The starting design is a nanobody of 116 residues, modelled against a bacterial polyhydroxyalkanoic acid synthase.

Target sequence: MRTRREPSMQPPRLALRARLAHNASSSFRASAMSRIEIQHSHGKTPAQSRQALEEVAGKLSSRFGVRHRWDGDTLAFDGPGVDGRIAMQPGVLHVTAELGFLMSAMKGPIESEIRRVLSERFA

Starting nanobody: QLQLVESGGGLVQAGGSMRLSCAASGSIINAVMGWHRQAPGKQRELVAAIINDFIHYDDSVKGRFTISRDNTKNTVYLQMNSLKVEDTAVYYCARINPSPYGPPYWGQGTQVTVSS

Predicted structure:
């Protein structure tokens, strides 16, 4: 347009944009909010568990392109769109992961892969 | 701002092949990338995704479609073989937000039409 007469801060236009952006954000955030939770029982001692978990951490990190670190008795995993943890509890591993927008379609396959890797090292 | 631009769509005969490209304006190293599609009147659905070594395909395209990427060109590809009329859709490239709570990044889409 040739004249600049947009009250560019005018409330109706900004309110409409905020409303549309909010709706889109809410939809995408709801779709991206997926959580994996696994309780994996095992018969290993704490020392055996730690050793086996280091091998599992390496496999999962390489598979999914994430990094891992120990925080006490918990392995923390992070990478693009990932916030995951494996907590060592007596006789059980508690796995949780918050995953990004692909989660509704990929949660099952990712969870299955995690269960497969755990089963290889933890009977 | 990250931009994703799809290309390579068009009209193709059933049984034919087509390769889609998704050029990103920034690095896709360590990115989670995927292809989705949306047919008229239907919801957008995941077609394929790539997370480092982990690749997932929707059952309807397994064995016919291949996702790949070239990190030096910041480009993701979808090779589509043995195309069927039901593959007709707008195909969207997607990148997961680095935050698991942020919205995804989408391209504007490229139309694929499979004629019988």
């Amino acid at each position: 347009m040739r004249t600049r007469r947009e009250p560019s801060m005018q409330p109706p236009r900004l309110a409409l944009r905020a409303r549309l952006a909010h709706n889109a954000s809410s939809s995408f955030r709801a779709s991206a909010m997926s959580r994996i939770e696994i309780q994996h029982s095992h018969g290993k001692t704490p020392a055996q568990s730690r050793q086996a978990l280091e091998e599992v951490a390496g496999k999962l990190s390489s598979r999914f392109g994430v990094r891992h670190r120990w925080d006490g008795d918990t392995l923390a995993f992070d990478g693009p769109g990932v916030d995951g943890r494996i907590a060592m509890q007596p006789g059980v591993l508690h796995v949780t992961a918050e995953l990004g927008f692909l989660m509704s379609a990929m949660k099952g396959p990712i969870e299955s892969e995690i269960r497969r890797v755990l089963s290889e090292r933890f009977a | 701002q990250l931009q994703l631009v799809e290309s390579g769509g068009g009209l193709v005969q059933a049984g034919g092949s087509m390769r889609l490209s998704c050029a990103a304006s920034g690095s896709i190293i360590n990115a989670v990338m995927g292809w989705h599609r949306q047919a008229p009147g239907k919801q957008r659905e995941l077609v394929a995704a790539i997370i480092n070594d982990f690749i997932h395909y929707d059952d309807s395209v397994k064995g016919r479609f291949t996702i790949s990427r070239d990190n030096t060109k910041n480009t993701v590809y979808l090779q589509m073989n043995s195309l069927k009329v039901e593959d007709t859709a707008v195909y969207y490239c997607a990148r997961i937000n680095p935050s698991p709570y942020g919205p995804p990044y989408w391209g504007q889409g490229t139309q694929v039409t499979v004629s019988s």

All structures and outcomes here are computer predictions, not measurements, with binding judged by how a model rates the interface. Residues are numbered sequentially along each chain, not by an antibody scheme.

The nanobody's CDR2 loop lies against a helical part of the target. Its Asn52 and Asp53 hydrogen-bond to target Ser62 and Arg63, while its Ile51, Phe54 and His56 share a largely nonpolar surface that includes target Phe64, Met106 and Pro109. CDR3 meets the target loop at Gly81 and extends to target Phe28 and Met33. Val32 of CDR1 rests on target Leu102, and framework residues lean on target Phe101 and Ala105. This design is the first baseline, and any mutant that scores above the baseline replaces it.

The first mutation is I96F, in CDR3, where the isoleucine touches target Gly81. It is predicted to be harmless but no help, so Ile96 stays. The phenylalanine lies against target Leu102 and Met103, the pose shifts, and binder Pro103 leaves target Phe28. The gains and losses may simply cancel.

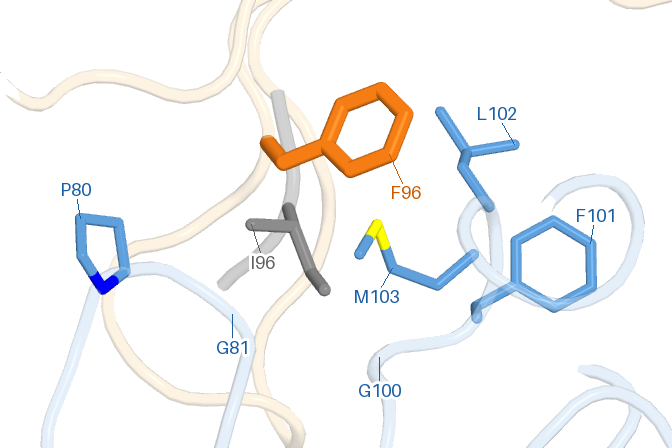
I96F is shown near target Gly81, Leu102 and Met103, with the old side chain in gray, the new one in orange and target residues in blue. Throughout, dashed lines are the polar contacts of just the one model drawn; some don't hold up in repeat predictions, and the text doesn't count them.

N52G removes a CDR2 side chain that hydrogen-bonds to the backbone of target Ser62 and sits against Gly65. The mutant scores about level with the baseline and is set aside. Glycine only grazes target Arg63, Phe64 and Gly65, the nanobody repositions, and its Phe54 loses touch with target Met106. The contacts do not explain why these losses cost so little.

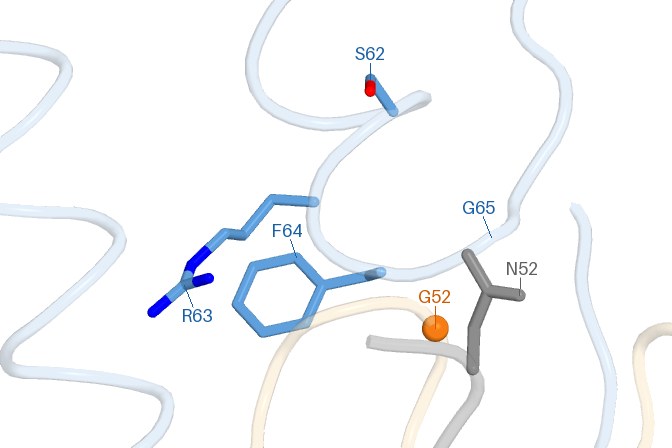
N52G is shown beside target Ser62, Arg63, Phe64 and Gly65.

G102A adds a methyl group to a CDR3 glycine that has no consistent contact with the target. The calculation is indifferent, and the glycine is kept. Alanine finds no lasting partner either. Elsewhere, binder Phe54 parts from target Met106 and binder Trp106 from target Phe101, with no evident penalty.

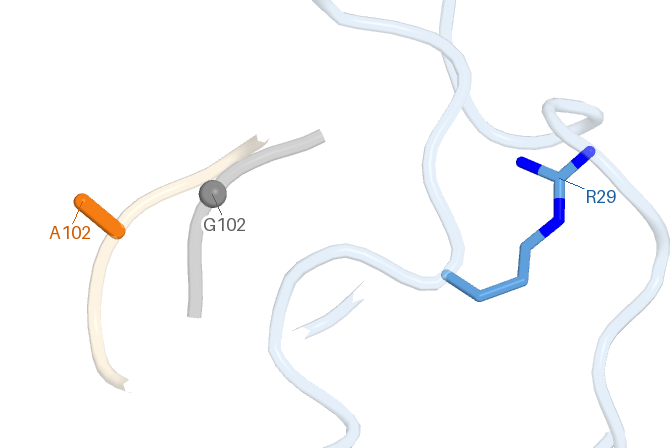
G102A is shown with target Arg29.

In CDR2, D53T replaces an aspartate whose backbone hydrogen-bonds to target Arg63. The modelled interaction gets stronger, and this mutant becomes the baseline. Thr53 keeps that bond and adds others, so that its backbone and side chain each engage both the backbone and the side chain of the arginine. Binder Phe54 meanwhile loses its contact with target Met106. Aspartate might look like the natural partner for arginine, but it formed no salt bridge here. Threonine's hydroxyl, which can both donate and accept hydrogen bonds, probably fits the local geometry better.

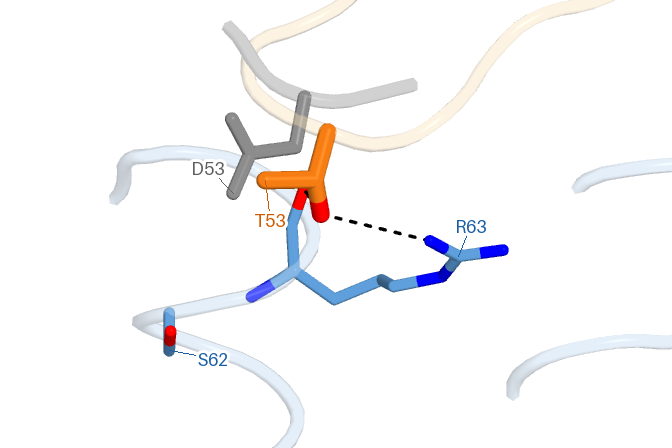
D53T is shown next to target Ser62 and Arg63.

With Thr53 in place, F54V changes the neighboring phenylalanine, which lies across target Arg63, Phe64, Pro109 and Glu113. This mutant scores far below the baseline and is dropped. The model can no longer place the nanobody reliably, so there are no new contacts to interpret. A plausible reading is that valine, although hydrophobic, is too short to bridge the two helical segments that the ring spans.

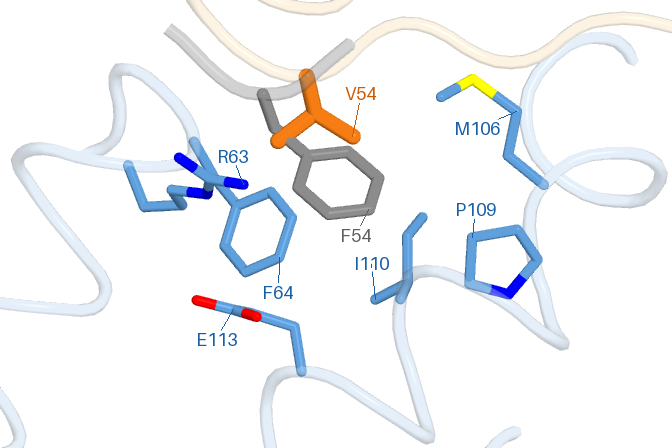
F54V is shown among target Arg63, Phe64, Met106, Pro109, Ile110 and Glu113.

N52I puts a branched hydrocarbon in place of binder Asn52, which in the current baseline bonds to the backbone of target Ser62 and touches both Phe64 and Gly65. The mutation is predicted to be harmful and is not kept. Ile52 retains only the Gly65 contact. It takes up room without being able to make the amide's hydrogen bond, which may leave the target backbone covered but unpaired.

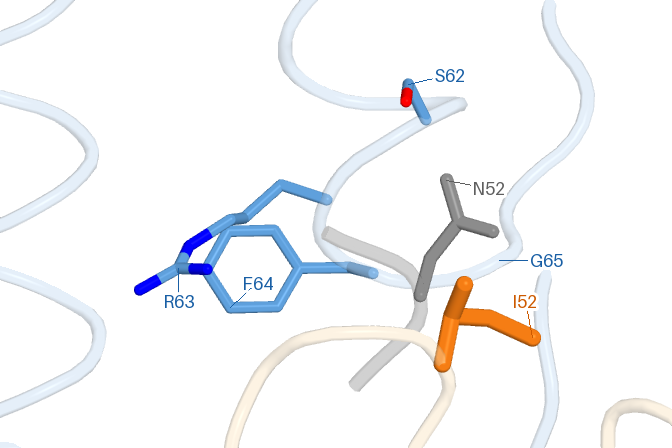
N52I is shown with the target stretch from Ser62 to Gly65.

Y101N exchanges a CDR3 tyrosine, which rests on target Met33, for a smaller polar residue. The modelled interaction is essentially unchanged, and the baseline stands. Asn101 makes no persistent contact with the target, suggesting that the ring's contact with Met33 is worth little in this design.

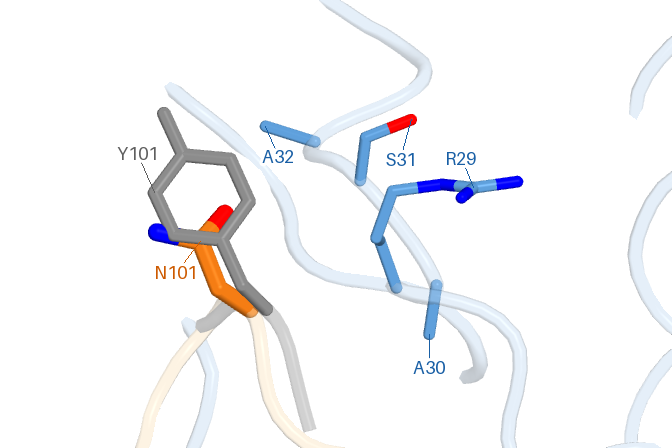
Y101N is shown near target Arg29 to Ala32, with the old binder laid onto the new pose.

N52D keeps the shape of binder Asn52 but turns its amide, the group bonded to the target Ser62 backbone, into a carboxylate. The calculation strongly disfavors it, so asparagine remains. Asp52 still touches target Gly65 but loses Ser62 and Phe64, and binder Thr53 loses a hydrogen bond to target Arg63. An amide can donate a hydrogen bond to a backbone carbonyl, whereas a carboxylate cannot and is repelled by it. That mismatch probably unsettles the neighboring bonds too.

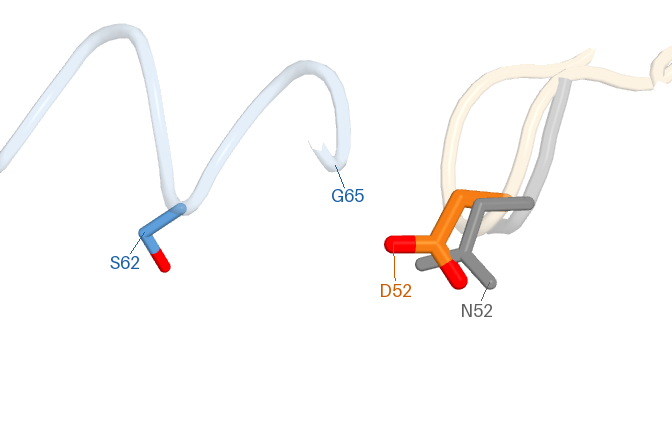
N52D is shown with target Ser62 and Gly65, the old binder superimposed on the new pose.

N52G comes up again, now alongside Thr53, removing the asparagine that contacts target Ser62, Phe64 and Gly65. It scores about the same as the baseline and is not carried forward. As before, glycine only brushes target Arg63, Phe64 and Gly65. The missing Ser62 bond therefore cannot by itself explain the isoleucine and aspartate results. An ill-suited side chain here seems to cost more than having none.

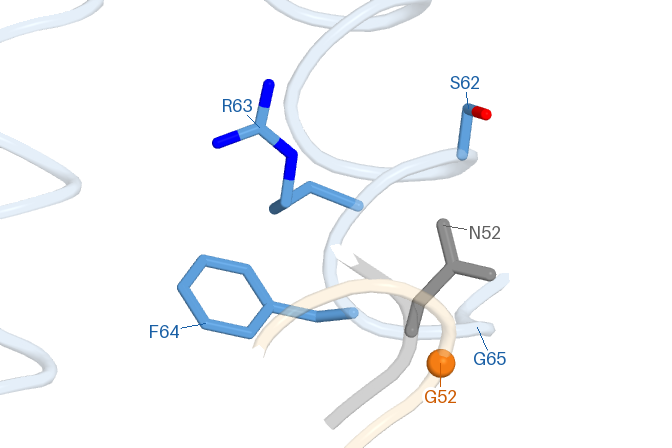
N52G is shown against target Ser62, Arg63, Phe64 and Gly65.

I96L moves the branch point of binder Ile96, which in this baseline touches target Pro80, Gly81, Leu102 and Met103. The prediction is neutral, leaving isoleucine in place. Leucine keeps all those partners except Pro80, consistent with one hydrophobic residue standing in for another of the same size.

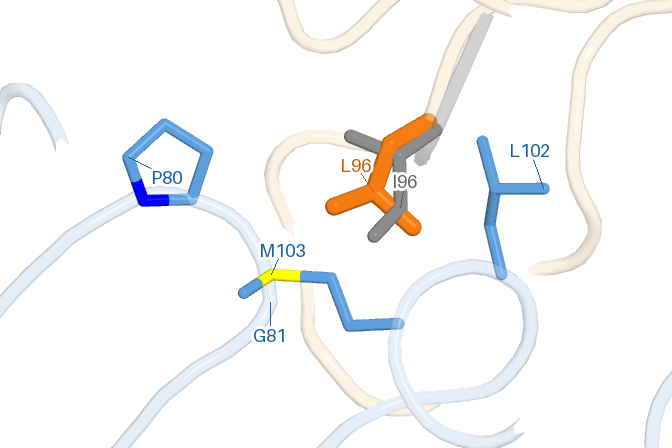
I96L is shown among target Pro80, Gly81, Leu102 and Met103, with the old binder overlaid on the new pose.

G102K puts a long, positively charged side chain on binder Gly102, which still has no regular partner on the target. It is neither favored nor disfavored, and the baseline is unchanged. Like alanine, lysine settles on nothing, so this position probably lies outside the working interface.

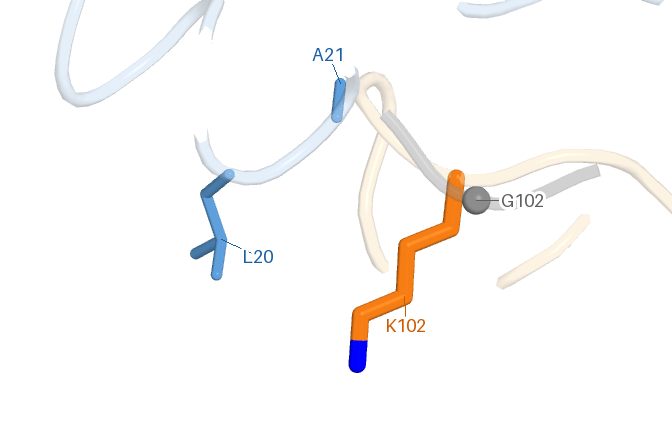
G102K is shown with target Leu20 and Ala21, the old binder laid onto the new pose.

F54N substitutes a small amide for the binder ring that contacts target Arg63, Phe64, Pro109 and Glu113. The modelled interaction gets much weaker, and the mutant is discarded. No dependable binding geometry emerges. Asparagine could in principle hydrogen-bond to the arginine or glutamate, but that apparently cannot replace a broad nonpolar face.

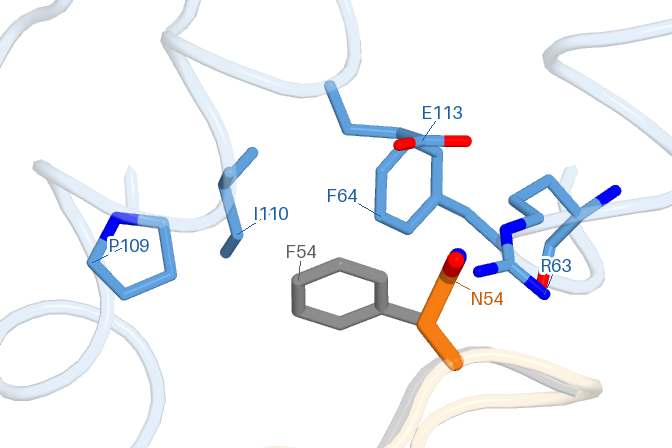
F54N is shown near target Arg63, Phe64, Pro109 and Glu113, with the variant laid onto the earlier design's pose.

F54S puts serine in the same spot, where the phenylalanine reaches from target Arg63 and Phe64 to Pro109 and Glu113. It is predicted to be very harmful, and Phe54 stays. The nanobody's placement is again uncertain. Since valine, asparagine and serine differ in polarity yet fare alike, the likely common cause is the loss of the large aromatic ring.

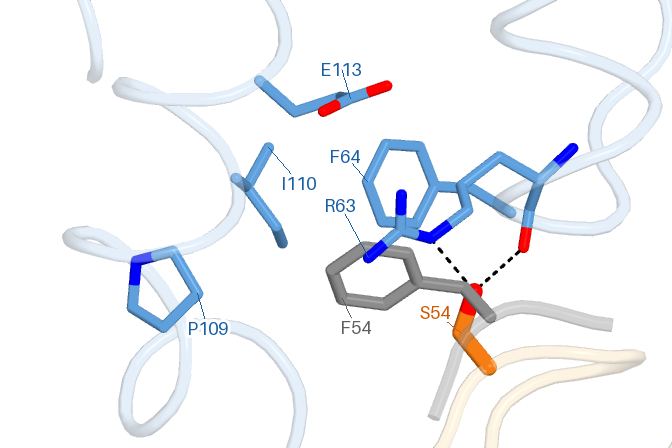
F54S is shown with target Arg63, Phe64, Pro109, Ile110 and Glu113.

H56Y alters the CDR2 histidine that sits on target Met106 and Pro109. The calculation favors this mutant, and Tyr56 joins Thr53 in the baseline. Tyrosine touches the same residues, so the list of partners does not explain the gain. Its larger ring may cover the nonpolar methionine and proline more fully than the polar imidazole does.

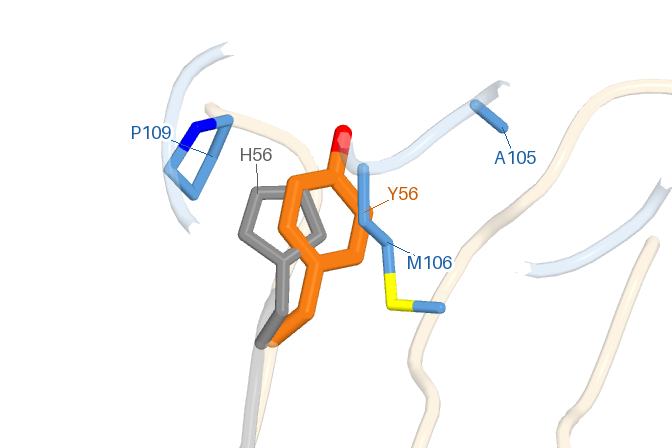
H56Y is shown beside target Ala105, Met106 and Pro109, with the old binder superimposed on the new pose.

I96G strips away the CDR3 side chain that lies against target Pro80, Gly81, Leu102 and Met103. The mutant scores above the baseline and takes its place. Gly96 itself hardly reaches Leu102, but binder Val32 picks up a contact with that target leucine, and binder Pro100 now meets target Val82 and Asp83. Less bulk, or glycine's greater backbone freedom, may let the surrounding loops settle closer to the target, something the large leucine and phenylalanine would not offer.

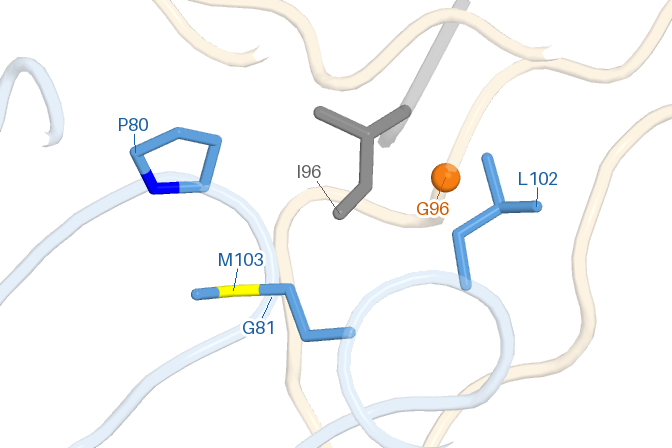
I96G is shown with target Pro80, Gly81, Leu102 and Met103.

On the baseline carrying Thr53, Tyr56 and Gly96, I51V shortens a CDR2 residue that touches target Phe64, Met103 and Met106. The mutation is predicted to be helpful and is kept. Val51 holds on to Phe64 and Met103 and trades Met106 for Pro80. Binder Phe54 also gains a backbone-to-backbone hydrogen bond with target Arg63, and binder Tyr101 meets target Ser31. Trimming one carbon plausibly lets CDR2 sit more snugly while the position stays hydrophobic.

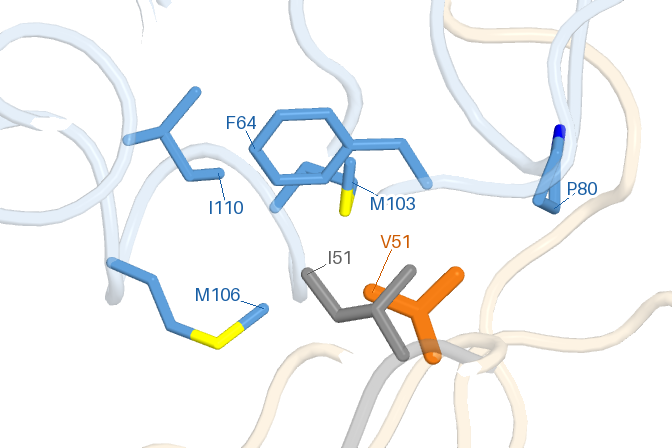
I51V is shown among target Phe64, Pro80, Met103, Met106 and Ile110.

The best design overall combines I51V, D53T, H56Y and I96G. It scores far above the starting nanobody, and its interface is predicted with confidence.

Final nanobody: QLQLVESGGGLVQAGGSMRLSCAASGSIINAVMGWHRQAPGKQRELVAAIVNTFIYYDDSVKGRFTISRDNTKNTVYLQMNSLKVEDTAVYYCARGNPSPYGPPYWGQGTQVTVSS

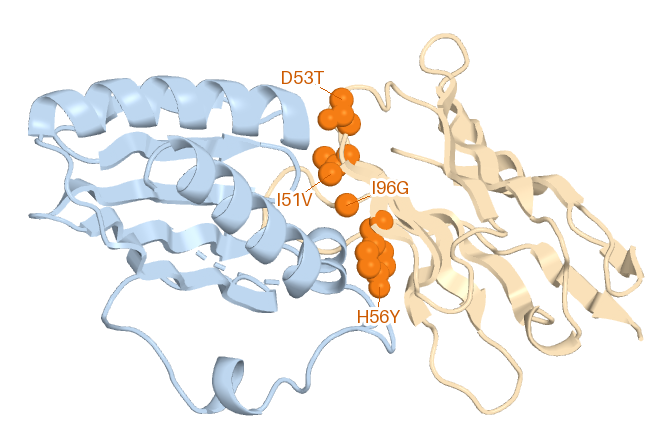
The whole final complex is shown with the target in pale blue, the binder in pale orange and the side chains that differ from the start as orange spheres.

Against this target, the predictions favor a binder anchored through CDR2. They call most clearly for phenylalanine at binder position 54, spanning target Arg63 and Phe64 on one side and the helical surface around Pro109 on the other. Around it they prefer a compact hydrophobic valine at 51, tyrosine at 56 over target Met106 and Pro109, and threonine at 53 to hydrogen-bond with target Arg63. Position 52 suits asparagine, bonded to the target Ser62 backbone, and tolerates glycine.

In CDR3, the calculation favors glycine at 96. In the final model, binder Asn97 and Pro98 make backbone bonds to target Gly81, and binder Pro100 lies along the adjoining strand, while binder Val32 and the framework cover the target helix from Phe101 to Ala105. Binder positions 101 and 102 appear indifferent to the substitutions tried. What the predictions advise against is isoleucine or, above all, a negatively charged aspartate at 52, and a small side chain, polar or not, in place of the ring at 54.